# Fitting a nanobody to a surface of acids and leucines

How does a binder cover exposed hydrocarbon without stranding the charges beside it? Our site, on a Pseudomonadota protein containing an L,D-TPase catalytic domain, mixes leucines and other nonpolar groups with aspartates and glutamates. Burying the former is favorable, but burying the latter costs hydration unless polar partners are supplied.

All structures and binding effects here are computed and still await experimental testing.

Target sequence: MRIAFLFFIFLLSSCSYEKKNYSLLDVKRIYVDKSERKMFLLDDLDGTVAEYDIRLGTNPIGHKIKEGDGKTPEGKYVITWHNPQSKYYKSIRISYPNSDDRKRAAALGVSPGGDIMVHGVDFASYKHHRQKKDWTAGCIAVDNQDMDEIFYNVKDGTEITIVP

Starting nanobody: QVQLVESGGGLVQAGGSLRLSCAASGFTGIIYLMRWYRQAPGKEREWVAAIRVLRDKKYYADSVKGRFTISRDNAKNTVYLQMNSLKPEDTAVYYCNVKIIDDGDEKYSYWGQGTQVTVSA

Co-folded model of the target and the binder:
């Protein structure tokens, strides 16, 4: 019983250490440069504290207008939700569509789409991701190790700016 | 009491090199992020470089990529900025910053006093 209790404490300490390590970044906002295929985590002095390679939607040029266009949104949004059990490992939700996106789509008679995430990769998508191809329907994809860091350091309400 | 001691600044001709050092002492816990900022007269403070200690990852502002190298010596709790191919535009007061997490999981940010770098034409 004492040995089993020590093993249990050790496992909890290892899990706690891993979680602390991923939560060390004081992230104020996210900046996505679509043309460079980079995501940056920025602190309160706009200094870079992390940088990640990303993949975009299959039609990566321009702002997303409608569901199914394969485009990744451009503009200012916020992170609204965390999903620890995503099909794509883990995800955080971007607030696309905003009111301007909805108005534009309505004027065109189309759905603006939704469910735009920053997410990891699953087994099926890993091949394209490793080949550095844009493969999503409009989401921003990162390596799973990078997704862990983003997931634990980025709060809901964090601003995300996505530029061409 | 936490101390950051910066050194290595000075006057150098364009094309020259300098190496800045910032030694941290008097703390408990772990340094997890070390950074360099600079401020030229009449300008806002700007980020220059960062190193994530636990991940050993380095980041640079576009204006210094390929010319500056950030590095660390964990045994000495010291961060360095090797500045090569210096330009007059690099003239500024350079500040080091370290972020520490203590044994109680509290996070702290400390700034050095700054060291002057002057690059003459």
């Amino acid at each position: 019983m004492r040995i089993a209790f020590l093993f249990f404490i050790f496992l909890l300490s290892s899990c706690s250490y891993e979680k602390k390590n991923y939560s060390l970044l004081d992230v104020k906002r996210i900046y996505v440069d679509k043309s460079e295929r980079k995501m940056f985590l920025l602190d309160d002095l706009d200094g870079t504290v992390a940088e990640y390679d990303i993949r975009l939607g299959t039609n990566p040029i321009g702002h997303k207008i409608k569901e199914g266009d394969g485009k990744t949104p451009e503009g200012k949004y916020v992170i609204t939700w965390h999903n620890p059990q995503s099909k794509y490992y883990k995800s955080i939700r971007i607030s696309y569509p905003n009111s301007d996106d909805r108005k534009r789509a309505a004027a065109l008679g189309v759905s603006p789409g939704g469910d735009i995430m920053v997410h990891g990769v699953d087994f099926a998508s890993y091949k394209h991701h490793r080949q550095k191809k844009d493969w999503t329907a409009g989401c921003i994809a990162v390596d799973n190790q990078d997704m862990d860091e983003i997931f634990y350091n980025v709060k809901d309400g964090t601003e995300i700016t996505i530029v061409p | 009491q936490v101390q950051l001691v910066e050194s290595g600044g000075g006057l150098v001709q364009a094309g020259g090199s300098l190496r800045l050092s910032c030694a941290a002492s008097g703390f408990t816990g772990i340094i997890y992020l070390m950074r360099w900022y600079r401020q030229a007269p009449g300008k806002e403070r700007e980020w220059v470089a960062a190193i994530r200690v636990l991940r050993d990852k380095k980041y640079y502002a576009d204006s210094v990529k390929g010319r500056f190298t950030i590095s660390r010596d964990n045994a000495k709790n010291t961060v360095y900025l090797q500045m090569n191919s210096l330009k007059p535009e690099d003239t500024a007061v350079y500040y080091c910053n370290v972020k520490i997490i203590d044994d109680g999981d509290e996070k702290y940010s400390y700034w050095g006093q700054g060291t002057q770098v002057t690059v003459s034409a």

Numbering runs sequentially along each chain rather than following an antibody scheme. Edits are always to the binder, and each candidate is compared with the baseline, the best design so far.

## 1. Positions 32 and 59

In the model, aspartate in place of Tyr32, with arginine in place of Tyr59, appears to compromise binding severely. In the baseline, Tyr32 of CDR1 rests on target Leu24 and hydrogen-bonds to its backbone, while Tyr59 of CDR2 lies along target Thr48, Val49, Ala50 and Glu51. The candidate has no reliable docking geometry. Trading two broad rings for charges plausibly spoils the packing, though either edit could be responsible.

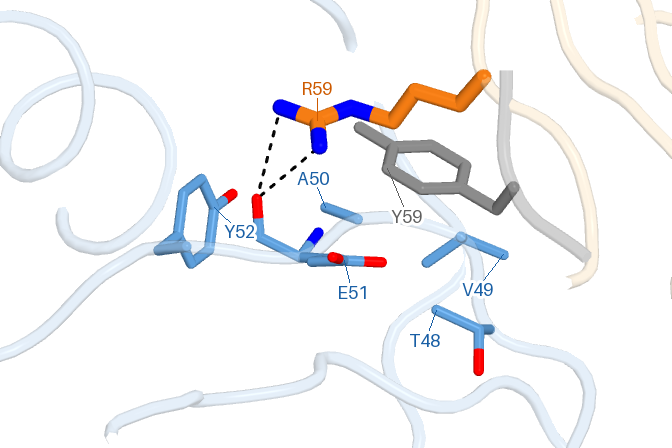
Arginine in place of Tyr59 beside target Thr48 to Tyr52, with the old side chain gray, the new one orange and target residues blue. Dashes in these pictures mark polar contacts in a single prediction; only those that persist from model to model count as bonds in the text.

## 2. Positions 101 and 105

Here is the prediction for leucine in place of Ile101 and histidine in place of Asp105, both in CDR3: binding is up. Leucine touches target Leu24, as isoleucine did. Histidine gives up the aspartate's salt bridge to target Lys20 and finds no lasting partner, and binder Tyr32 loses its backbone hydrogen bond. These contacts do not explain the gain. Both edits enter the baseline.

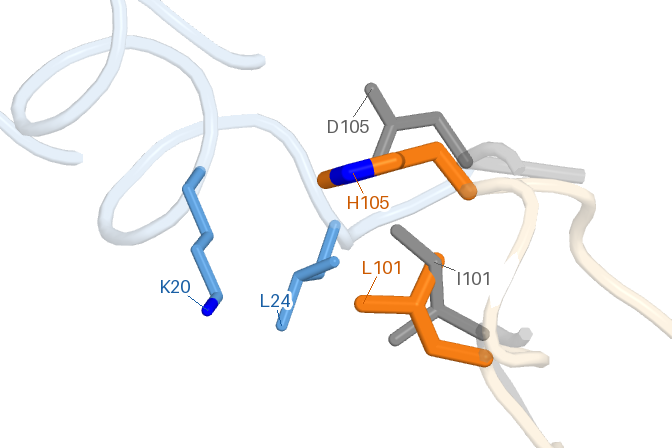
Leucine in place of Ile101 and histidine in place of Asp105, with target Lys20 and Leu24.

## 3. Positions 59 and 97

Arginine in place of Tyr59, with serine in place of Asn97, leaves a much weaker predicted binder, with no dependable placement on the target. Asn97 of CDR3 only grazed target Leu45, whereas Tyr59 covered target Thr48 to Glu51. Arg59 has now appeared in two large setbacks, which casts suspicion on it without isolating it.

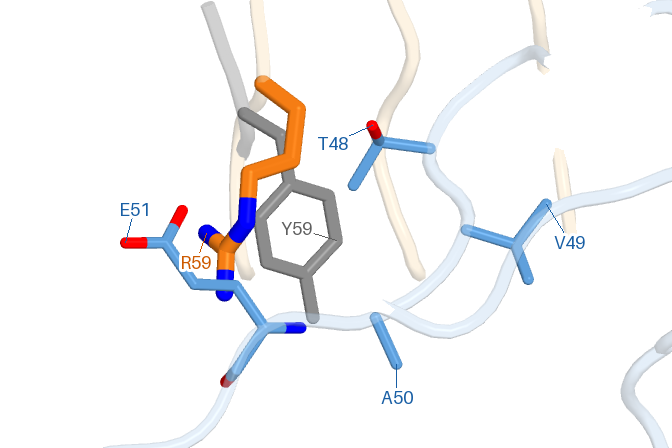
Arginine in place of Tyr59, near target Thr48 to Glu51.

## 4. Position 107

Versus the baseline, arginine in place of Lys107 is predicted to bind about equally well. Either CDR3 cation touches target Leu24 and pairs with target Asp26. Arginine adds a hydrogen bond to the backbone of target Ser23, and binder Tyr32 gains one to Asp26, but binder Leu101 slips off Leu24. The changes may offset each other, and lysine stays.

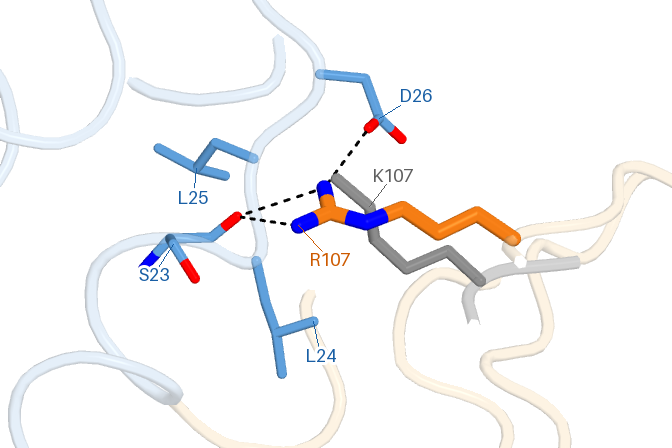
Arginine in place of Lys107, with target Ser23 to Asp26.

## 5. Positions 35 and 59

Lysine in place of Arg35, with histidine in place of Tyr59, appears to compromise modelled binding severely. In CDR1, lysine preserves the salt bridge to target Asp43. Histidine keeps target Thr48, Ala50 and Glu51, hydrogen-bonding to the last, but loses Val49, which binder Leu33 now touches. Binder Arg55 also leaves target Tyr22. The smaller ring may cover this stretch less well, although such modest changes hardly account for the drop.

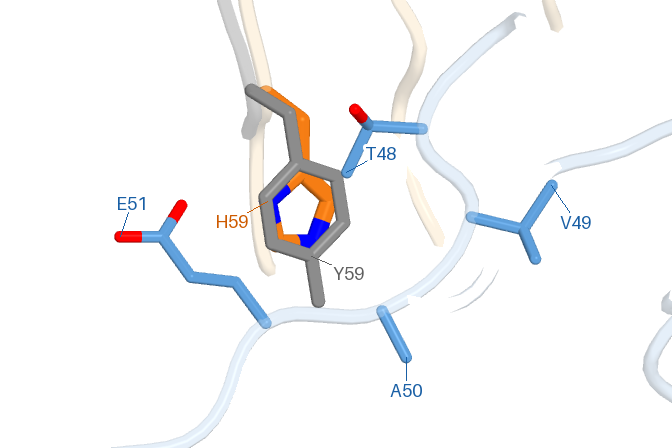
Histidine in place of Tyr59, against target Thr48 to Glu51.

## 6. Position 52

The computed call for tyrosine in place of Arg52 is that binding is sharply down. This CDR2 arginine lies against target Leu25 and forms a salt bridge with target Glu149. With tyrosine, the model cannot place the binder convincingly. A bulky, rigid ring may fit poorly here, but charge and shape change together, so we cannot simply blame the missing bridge.

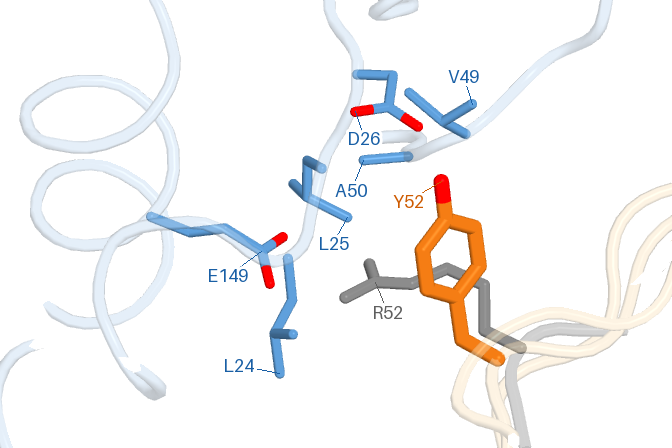
Tyrosine in place of Arg52, among target Leu24 to Asp26, Val49, Ala50 and Glu149.

## 7. Positions 59 and 101

Phenylalanine in place of both Tyr59 and Leu101 leaves a far weaker binder in the prediction. Phe59 still covers target Thr48 to Glu51, and Phe101 still meets target Leu24. Binder Tyr32, Arg52 and Lys107 even gain hydrogen bonds to the target backbone, while binder Arg55 loses target Tyr22. The contacts leave the loss unexplained: it could stem from the missing hydroxyl at 59 or the added bulk at 101.

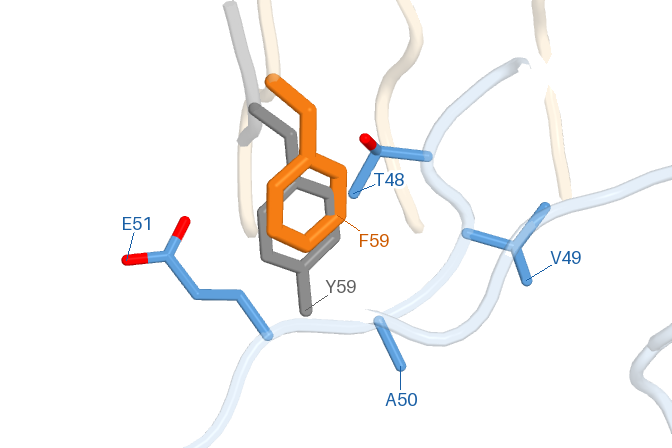
Phenylalanine in place of Tyr59, alongside target Thr48 to Glu51.

## 8. Position 52

Against the baseline, glycine in place of Arg52 is expected to bind far worse, and no trustworthy complex emerges. Glycine offers no side chain to target Leu25 or Glu149, and it may also loosen CDR2. Together with the tyrosine result, this suggests that the position is sensitive to side-chain size and shape.

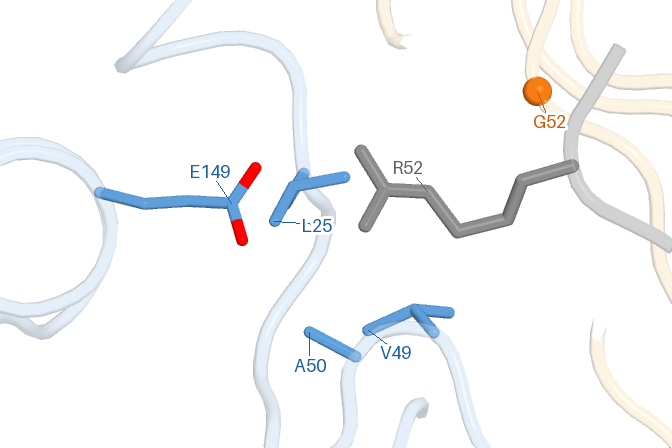
Glycine in place of Arg52, with target Leu25, Val49, Ala50 and Glu149.

## 9. Position 107

In the model, proline in place of Lys107 appears to boost binding. Lysine's contact with target Leu24 and its bridge to target Asp26 give way to proline packing against target Tyr22. The binder settles differently: its Arg35 now pairs with Asp26 as well as Asp43, its framework Arg45 reaches target Leu45, and its Arg55 leaves Tyr22.

Proline restricts the backbone and stacks well on aromatic rings, so it may steady CDR3 while another cation looks after the acid. Pro107 joins the baseline.

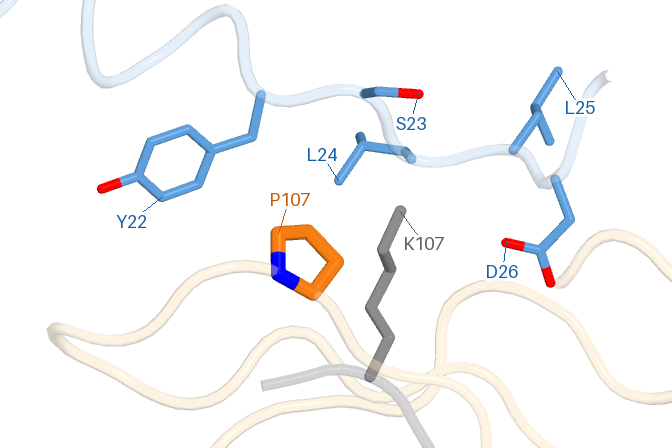
Proline in place of Lys107, with target Tyr22 to Asp26.

## 10. Position 103

Here is the forecast for glycine in place of Asp103: binding is essentially flat. Neither residue makes a persistent target contact from this CDR3 position, which probably explains the indifference. Binder Ser109 loses a hydrogen bond to target Asp26 at no evident cost. The baseline keeps aspartate.

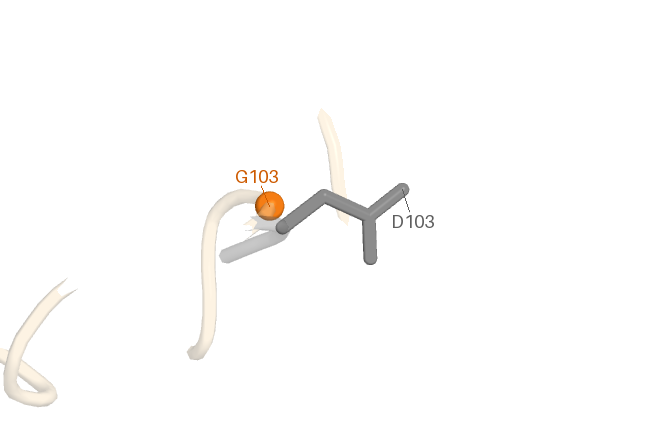
Glycine in place of Asp103, with no target residue near enough to draw.

## 11. Positions 35 and 107

Isoleucine in place of Arg35, with leucine in place of Pro107, leaves a much weaker predicted binder that has no well-defined position on the target. Isoleucine cannot replace arginine's bridges to target Asp26 and Asp43, and leucine lacks the ring that proline set against target Tyr22. Either loss could matter.

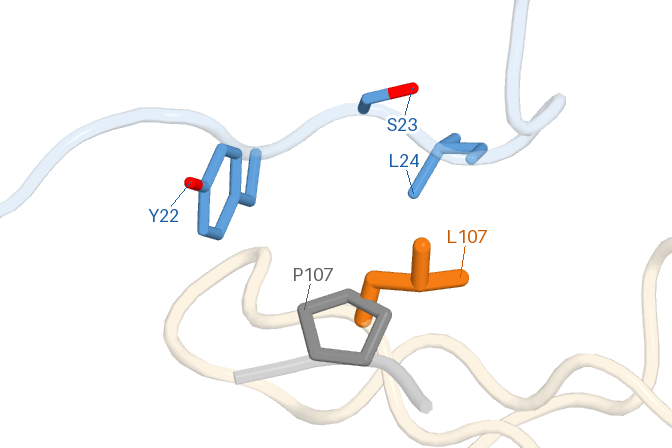
Leucine in place of Pro107, near target Tyr22 to Leu24.

## 12. Positions 52 and 59

Relative to the baseline, lysine in place of Arg52, with leucine in place of Tyr59, is computed to bind far worse. Again the docking is unresolved. Lysine retains a charge that could suit target Glu149, but leucine offers no flat face to target Thr48 to Glu51. Keeping a cation at 52 is evidently not enough in this pairing.

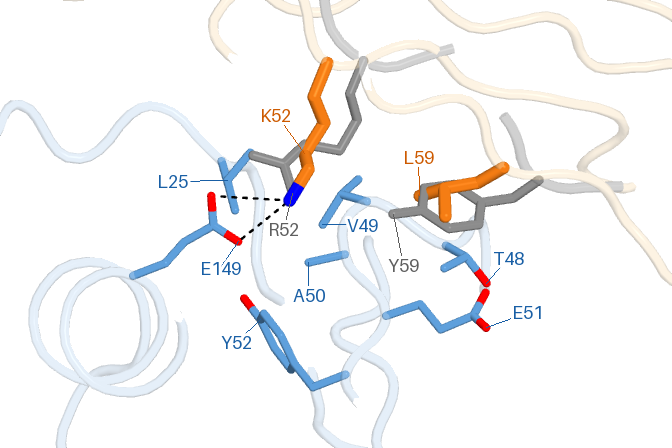
Leucine in place of Tyr59 and lysine in place of Arg52, with target Leu25, Thr48 to Tyr52 and Glu149.

## 13. Positions 35 and 107

Threonine in place of Arg35, with leucine in place of Pro107, appears to compromise predicted binding severely. The binder shifts, threonine reaches neither target aspartate, and Leu107 sits on target Leu24 instead of Tyr22. Binder Lys99 and Ser109 also let go of target Asp26. Binder Tyr32 regains its backbone hydrogen bond, probably poor compensation for leaving the acid without these partners. Since candidate 11 also carries Leu107, the effect at 35 remains unseparated.

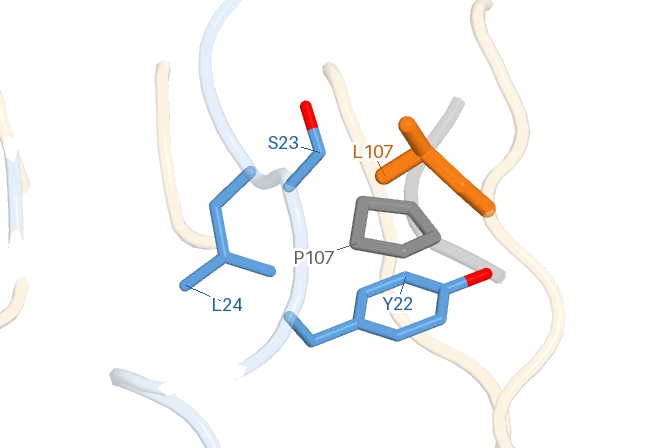
Leucine in place of Pro107, beside target Tyr22, Ser23 and Leu24.

## 14. Positions 32 and 33

The computed verdict on glycine in place of Tyr32 and tyrosine in place of Leu33 is that binding is down. Tyr33 keeps leucine's contact with target Val49, adds target Leu25, and hydrogen-bonds to the side chain and backbone of target Asp26. Glycine, however, abandons target Leu24, and binder Ser109 loses its bond to Asp26. The new CDR1 contacts may not repay the lost cover.

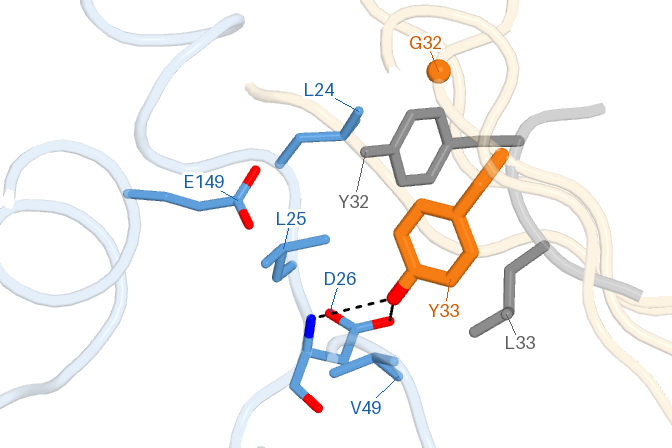
Tyrosine in place of Leu33 and glycine in place of Tyr32, with target Leu24 to Asp26, Val49 and Glu149.

## 15. Positions 32 and 33

Phenylalanine in place of Tyr32, with aspartate in place of Leu33, leaves a weaker binder in the model. Phenylalanine still covers target Leu24, but aspartate loses target Val49. The binder moves: its Arg35 exchanges target Asp26 for a backbone hydrogen bond to target Thr48, and its Arg45 leaves target Leu45. A carboxylate facing a nonpolar patch beside another acid is the likelier cause, though it is not tested alone.

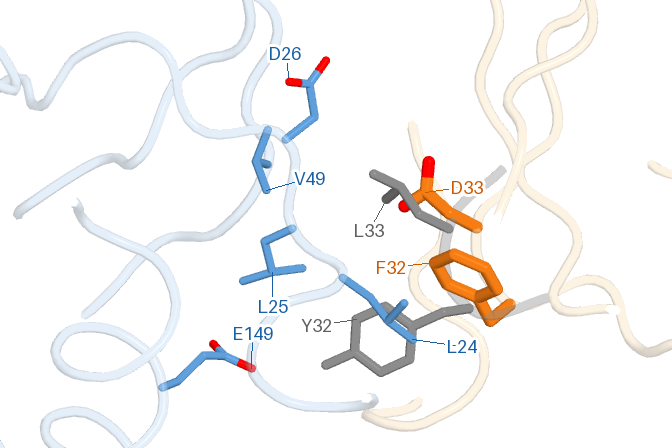
Phenylalanine in place of Tyr32 and aspartate in place of Leu33, with target Leu24 to Asp26, Val49 and Glu149.

## 16. Positions 52 and 101

Versus the baseline, threonine in place of Arg52, with isoleucine in place of Leu101, is predicted to bind better. Threonine gives up the bridge to target Glu149 but keeps contact with target Leu25, and binder Leu33 extends onto Leu25 and Asp26. Isoleucine touches target Tyr22 and Leu24, where leucine by this stage reached only Tyr22.

A compact, branched residue at 52 may allow close packing that tyrosine obstructs and glycine cannot supply. However, those two were tried before Pro107 arrived, and the credit here belongs to the pair. Both edits are kept.

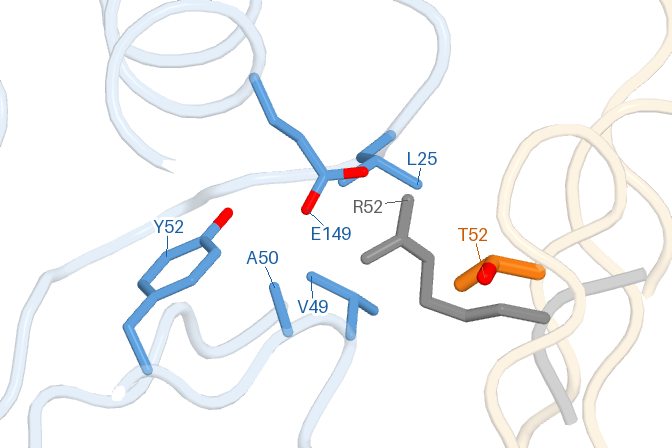
Threonine in place of Arg52, with target Leu25, Val49, Ala50, Tyr52 and Glu149.

## The resulting design

Candidate 16 is the best overall, with a confidently modelled interface and much better predicted binding than the start. It carries Thr52, His105 and Pro107, while position 101 has returned to isoleucine.

Its sequence: QVQLVESGGGLVQAGGSLRLSCAASGFTGIIYLMRWYRQAPGKEREWVAAITVLRDKKYYADSVKGRFTISRDNAKNTVYLQMNSLKPEDTAVYYCNVKIIDDGHEPYSYWGQGTQVTVSA

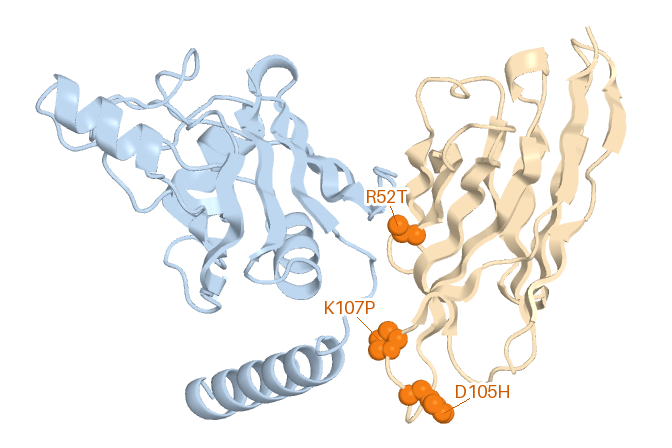
The whole final complex, with the target pale blue, the binder pale orange and side chains that differ from the start as orange spheres.

## What this target wants

The predictions favor close nonpolar cover for target Tyr22, Leu24, Leu25 and Val49. The binder supplies it through a ring at 32, aliphatic side chains at 33 and 101, a compact threonine at 52 and proline at 107. They also favor keeping Tyr59 along target Thr48 to Glu51: every replacement comes with a large loss, although always alongside another edit.

The target's acids are met by binder cations, with Arg35 serving Asp26 and Asp43, Lys99 serving Asp26, and Arg55 serving Asp146 and Glu149. In the binder framework, Tyr37 hydrogen-bonds to target Asp43 and joins Arg45 and Trp111 around target Leu45, while Trp47 covers target Gly47 and Thr48. Of these, only Arg35 is ever varied.

The modelling argues against tyrosine or glycine at 52 and, less directly, against acids at 32 or 33 and against replacing Arg35. It does not reward salt bridges for their own sake: those from positions 52, 105 and 107 all disappear as predicted binding improves.